# Designing a minibinder for nucleoid-associated protein DLM70_04055 from Chloroflexota

Target: MGAGWAEVRGVLNPKMLKQIEQMQADMMKAQEELGAVTVEGSAGGGAVVVVMNGHQQVQSVTIEPEFVDPEDVETLQDAIVAALTNAQDKAQELAQQRMGAATGGLSGLNLPGLP

Starting binder: SEEEEEEEDLDNLTPEEQLERLKESKETLERIFEEFMKRGRISKQFMEEFKKFLKVMDELEEALEEAIKEEKKKKNQ

This is the structural model for those sequences.
Amino acid sequence: MGAGWAEVRGVLNPKMLKQIEQMQADMMKAQEELGAVTVEGSAGGGAVVVVMNGHQQVQSVTIEPEFVDPEDVETLQDAIVAALTNAQDKAQELAQQRMGAATGGLSGLNLPGLP
Amino acid sequence: SEEEEEEEDLDNLTPEEQLERLKESKETLERIFEEFMKRGRISKQFMEEFKKFLKVMDELEEALEEAIKEEKKKKNQ
Repeated sequence: MGAGWAEVRGVLNPKMLKQIEQMQADMMKAQEELGAVTVEGSAGGGAVVVVMNGHQQVQSVTIEPEFVDPEDVETLQDAIVAALTNAQDKAQELAQQRMGAATGGLSGLNLPGLP
Repeated sequence: SEEEEEEEDLDNLTPEEQLERLKESKETLERIFEEFMKRGRISKQFMEEFKKFLKVMDELEEALEEAIKEEKKKKNQ
């Protein structure tokens, strides 16, 4: 193993590879955990509640019977859309927080070209 | 599979073993990123930061490949 191989090893040292692999493992774990945690979105003063997991998969929808008016379906439709949107925003925030924690070392990694 | 043999002793990985480990990590991270894109909106900032990281991994892979290739070429001359 000559001096040229030392220069090759200088491109990616074991410490950098270890940090990359640790981040990969952390991101895989965060992705898996997001499927198990839930958030709630609501509208209509709480009359409509949508539950989603961290991957934005709908788990349940709950509607108070007193909120349902057969002669005013549009109000129910609007509340469902609003509750879905609210739940989606929260699920997106949760996913960004969990992936942000898993990748919190991006700026702390000693990789060439990263901020 | 060579990467599994060297995982316990990362300080002694050959450049070829480092390259294989880097490629596998990059492929896994790309798959995770694609799953996020499919499942919904992600913040523009997070998307840009992760794309920059993947670009750096591409550059490291290319640099390591070229360095290994040039070193082998020198030995054959």

All structures and mutation effects here are computed predictions, not measurements.

## Candidate 1

What do L22W, S25T and F36K do to predicted affinity?

Result: They lower it sharply, so the starting design remains the incumbent. In the binder's first helix, L22 originally touches target L12, S25 hydrogen-bonds to target Q24, and F36 meets target L34 and M99. Lysine plausibly suits that greasy patch poorly, but the variant cannot be placed reliably, and no mutation can be singled out.

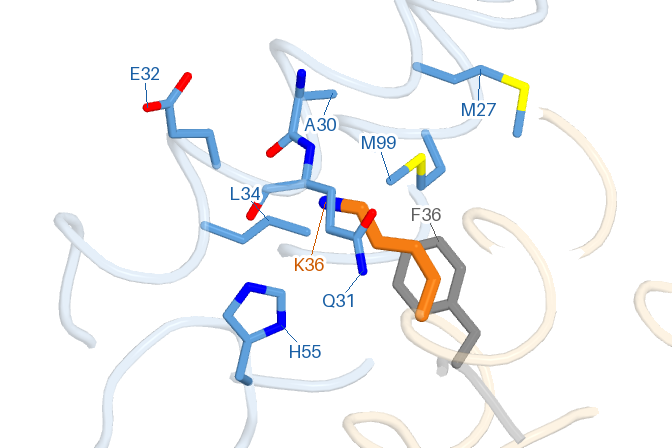
F36K laid onto the earlier pose near target L34 and M99, with the old side chain gray, the new orange and target residues blue. Dashes in these pictures mark polar contacts in a single prediction; the text goes by what most predictions agree on, which may be fewer bonds.

## Candidate 2

Does I32Y strengthen predicted binding?

Result: No, it weakens it. First-helix I32 nestles against target M27, M28 and Q31. Tyrosine keeps M28 and hydrogen-bonds to target E32, but the binder shifts and loses contacts with target V8 and L12. The ring may be too bulky here.

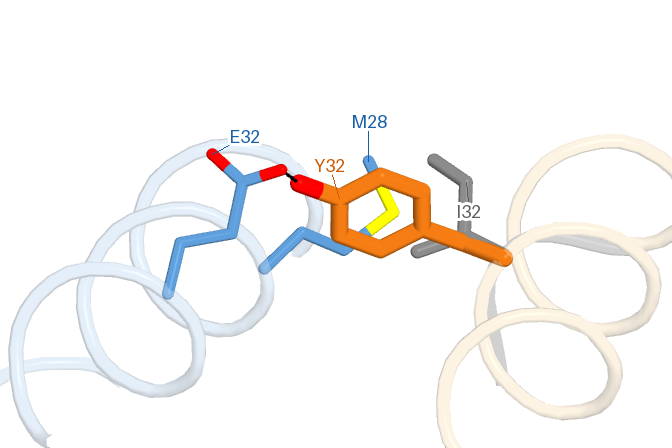
I32Y near target M28 and E32, with the old binder laid onto the new pose.

## Candidate 3

Would T28W, R39L and R41S hurt the binder's modelled grip?

Result: No, they would improve it, making this the incumbent. On the first helix, W28 adds target M27 to threonine's contacts with Q24 and M28; a broad ring plausibly suits those methionines. Binder position 39 trades target H55 for Q56, its backbone hydrogen-bonding to Q56 and Q92. Loop residue S41 loses arginine's bond to target Q92. The credit cannot be divided.

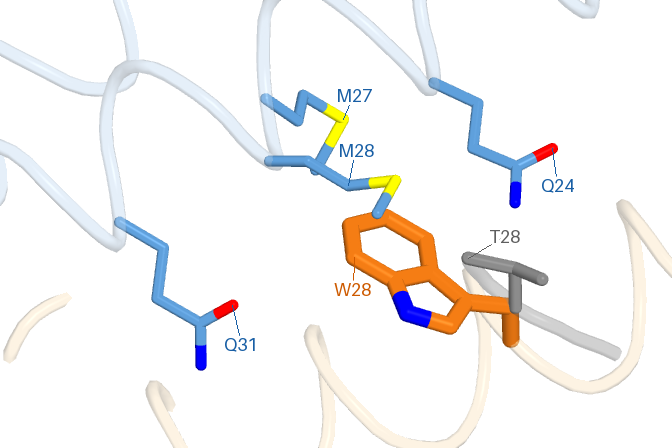
T28W beside target Q24, M27 and M28.

## Candidate 4

How does predicted binding shift, if at all, with W28Y, S41N and F53Y?

Result: It shifts far downward, with no trustworthy pose. In the incumbent, W28 covers target Q24, M27 and M28, S41 skims the surface, and second-helix F53 sits among target I20, M23, L109, L111 and L114. Burying a hydroxyl there could be costly, though any of these mutations may be responsible.

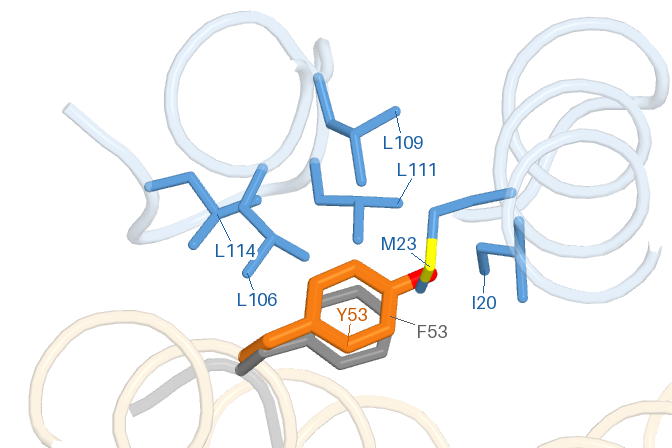
F53Y among target I20, M23, L109 and L111.

## Candidate 5

Is L29F expected to strengthen, weaken or preserve binding?

Result: Strengthen it, and this becomes the incumbent. First-helix L29 touches target M23 and M27; phenylalanine keeps both and reaches Q24. The larger nonpolar side chain probably fills this methionine-lined space better.

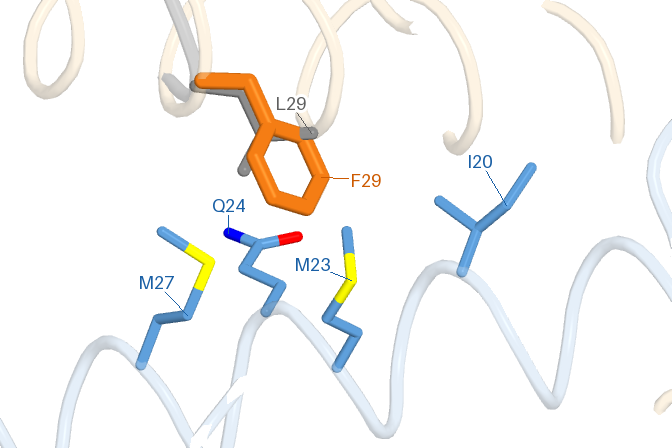
L29F against target M23, Q24 and M27.

## Candidate 6

What do E6I, S25N and G40R do to predicted affinity?

Result: Nothing meaningful, so the incumbent stays. N25 preserves serine's hydrogen bond to target Q24 and adds contact with I20. In the binder's loops, position 6 stays clear of the target and position 40 only grazes Q92 and Q96.

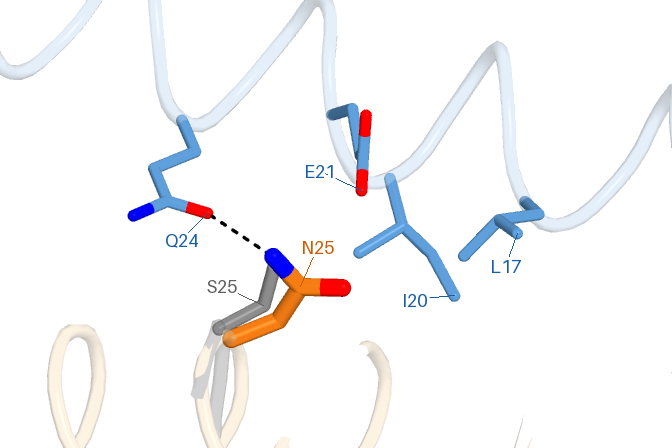
S25N near target I20 and Q24.

## Candidate 7

Does P15L strengthen modelled binding?

Result: No, it stays roughly level, and the mutation is dropped. Early in the first helix, proline's contact with target V8 gives way to a light brush against W5. This position seems to contribute little.

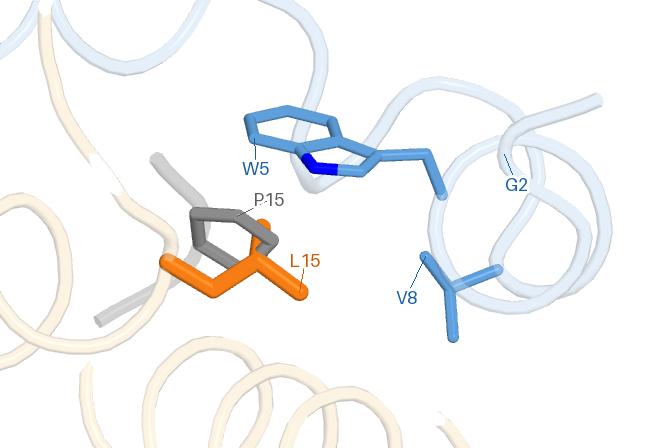
P15L near target W5 and V8.

## Candidate 8

Would I42R, A63I and A67D hurt the predicted grip?

Result: Yes, they would weaken it. Loop position 42 goes from skimming target Q96 to hydrogen-bonding with Q92. On the second helix, position 63 exchanges target V11 for W5 and R9, while D67 loses alanine's contact with target V8. A charge may be unwelcome beside that valine, although its effect is not isolated.

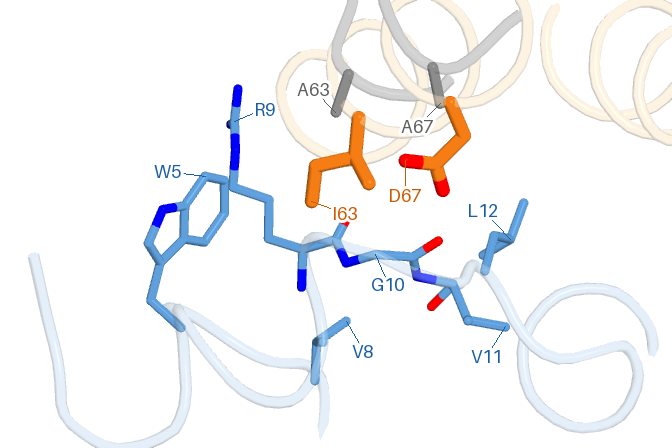
A63I and A67D near target W5, V8, R9 and V11.

## Candidate 9

How does computed binding shift with D11Y, P15S and K52E?

Result: It doesn't shift appreciably, and the incumbent stands. Loop residue Y11 touches target P14, as aspartate does, and S15 gives up target V8. Second-helix position 52 only skirts target L114 with either charge, suggesting a peripheral role.

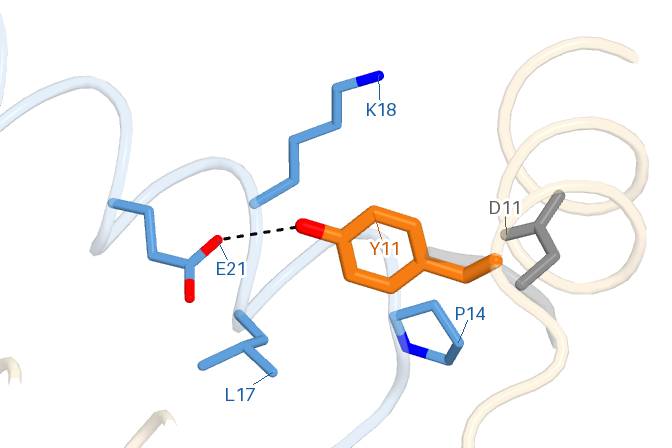
D11Y beside target P14.

## Candidate 10

Are S25I, S41E and K75T expected to strengthen, weaken or preserve binding?

Result: Weaken it. I25 touches target I20, E21 and Q24 but cannot keep serine's hydrogen bond. E41 forfeits the incumbent's hydrogen bond to target Q56, while T75, near the binder's end, newly brushes target W5. The lost polar bonds may outweigh the added contact.

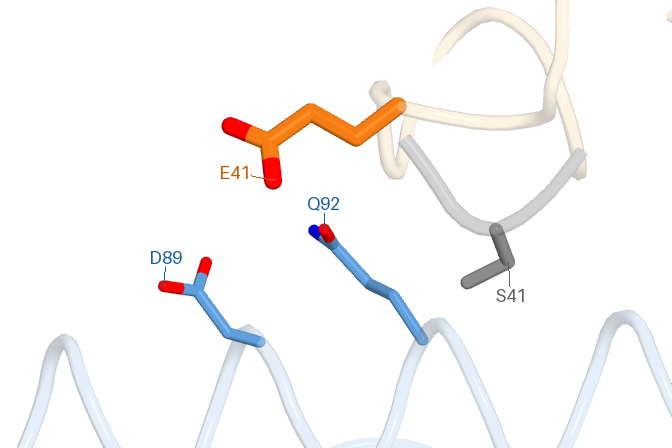
S41E near target D89 and Q92, with the old binder laid onto the new pose.

## Candidate 11

What do Q18Y, G40L and V56M do to predicted affinity?

Result: They lower it greatly. First-helix Y18 adds target R9 and L12 to glutamine's W5 and L17. However, L40 loses glycine's light contact with the target, and second-helix M56 trades target G113 and L114 for M16 and L111. Binder F36 and L39 also lose contacts, so a local gain apparently comes with disruption elsewhere.

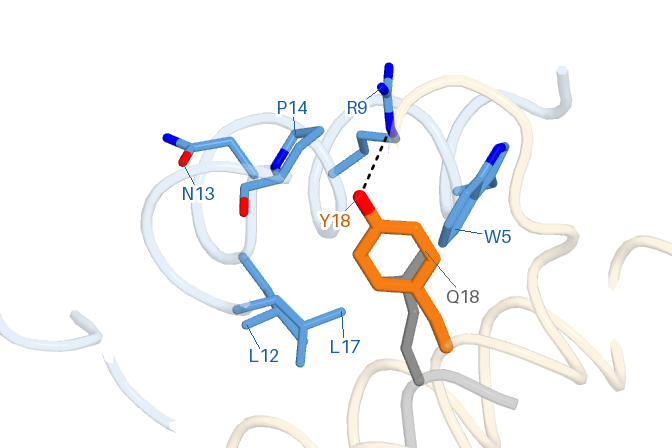
Q18Y among target W5, R9, L12 and L17.

## Candidate 12

Does Q18F with G40H and K75V strengthen predicted binding?

Result: No, it stays about the same. F18 extends glutamine's reach to target L12, N13 and P14, the H40 backbone hydrogen-bonds to target Q96, and position 75 remains free. The contacts don't explain why nothing is gained, and the incumbent stays.

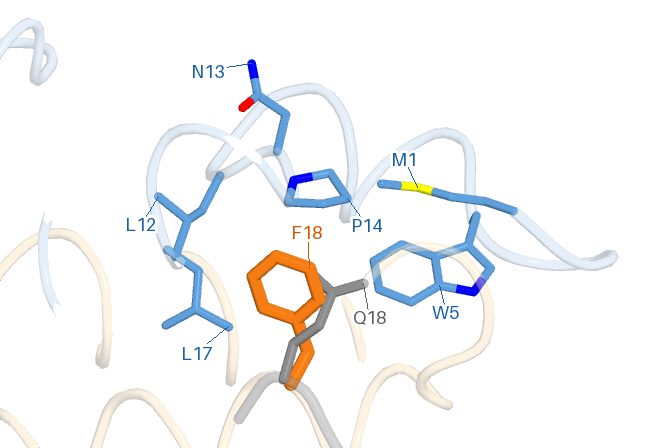
Q18F near target W5, L12, P14 and L17.

## Candidate 13

Would L10Y, I42L and A67V hurt the modelled grip?

Result: No, they would improve it, giving a new incumbent. In the binder's opening loop, L10 touches only target K18, whereas tyrosine also meets P14 and L17 and hydrogen-bonds to E21. Position 42 still grazes target Q96, and position 67 still meets V8. Tyrosine's combination of ring and hydroxyl is a plausible cause, but is not tested alone.

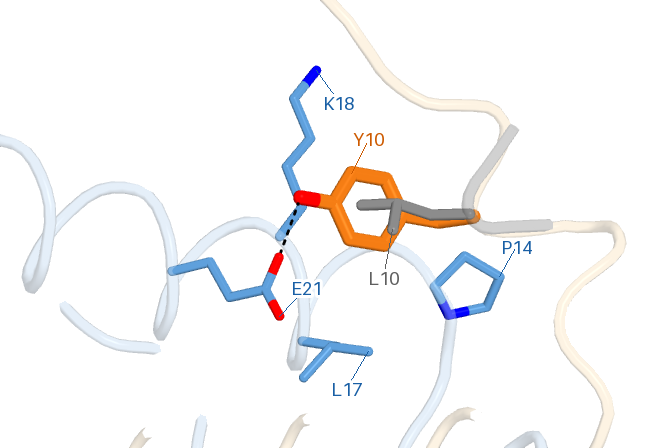
L10Y against target P14, L17, K18 and E21.

## Candidate 14

How does predicted binding shift with A63E?

Result: It hardly moves, so alanine stays. This second-helix position goes from skimming target V8 to skimming R9 and G10. Glutamate forms no salt bridge with that arginine, which may explain the indifference.

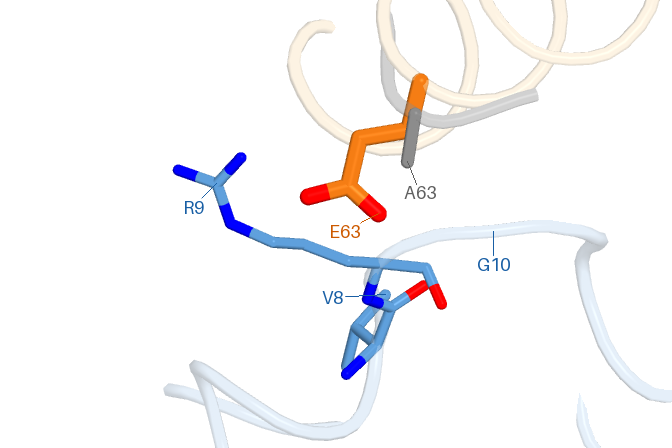
A63E near target V8, R9 and G10.

## Candidate 15

Are F29S, L42N and K74M expected to strengthen, weaken or preserve binding?

Result: Weaken it. F29 contacts target I20, M23, Q24 and M27, whereas serine scarcely reaches the last two. Binder positions 42 and, late in the second helix, 74 lose only faint contacts. The vacated nonpolar space is the likeliest cause, consistent with L29F.

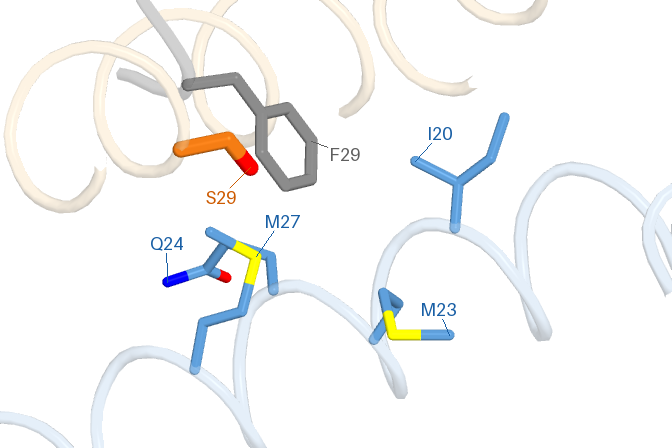
F29S facing target I20, M23, Q24 and M27.

## Candidate 16

What does Q18M do to predicted affinity?

Result: Nothing meaningful, and glutamine stays. Methionine keeps target L17 and adds W5, L12 and N13, while binder E7 loses its salt bridge to target K18. As with Q18F, more contact here brings no evident benefit.

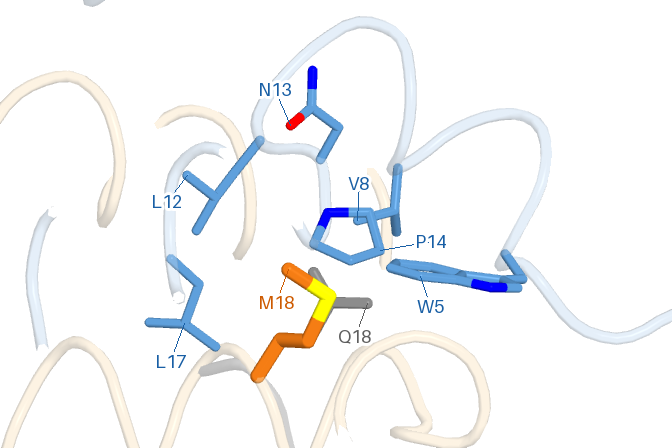
Q18M near target W5, L12, N13 and L17.

## What this target wants

Candidate 13 is the overall best, carrying L10Y, T28W, L29F, R39L, R41S, I42L and A67V. Its predicted binding is far stronger than the starting design's, with a confidently modelled interface.

Final binder: SEEEEEEEDYDNLTPEEQLERLKESKEWFERIFEEFMKLGSLSKQFMEEFKKFLKVMDELEEALEEVIKEEKKKKNQ

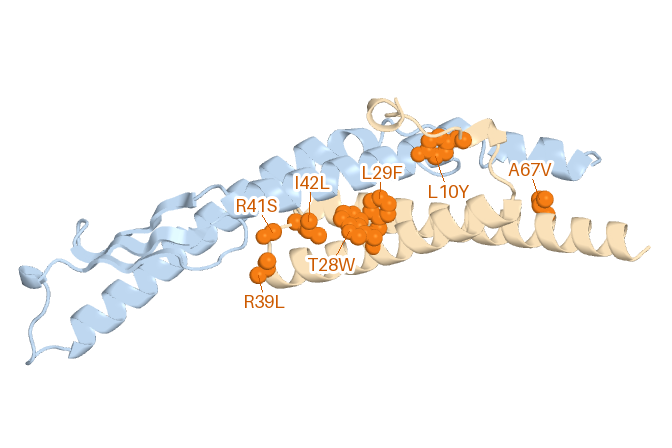
The final complex, with the target pale blue, the binder pale orange and mutated side chains as orange spheres.

The predictions favor a nonpolar core. Binder W28, F29 and F53 cover the target's I20–M28 stretch, with F29 the best-supported choice. Binder F36, F46 and F53 meet hydrophobic target residues including M99, L106 and L111, while L60, L64 and V67 cover target V8, V11 and L12.

Around that core, they favor polar anchors: binder Y10 and R21 with target E21, serine or asparagine at 25 with target Q24, and S41 and the backbone at 39–40 with target Q56, Q92 and Q96.

They disfavor tyrosine in place of binder I32. With less certainty, since those mutations come in groups, they argue against a small polar residue at 29, a charge at 36 or 67, and a hydroxyl on the ring at 53. Extra contact at 18 and changes at 15 or 63 offer no predicted gain.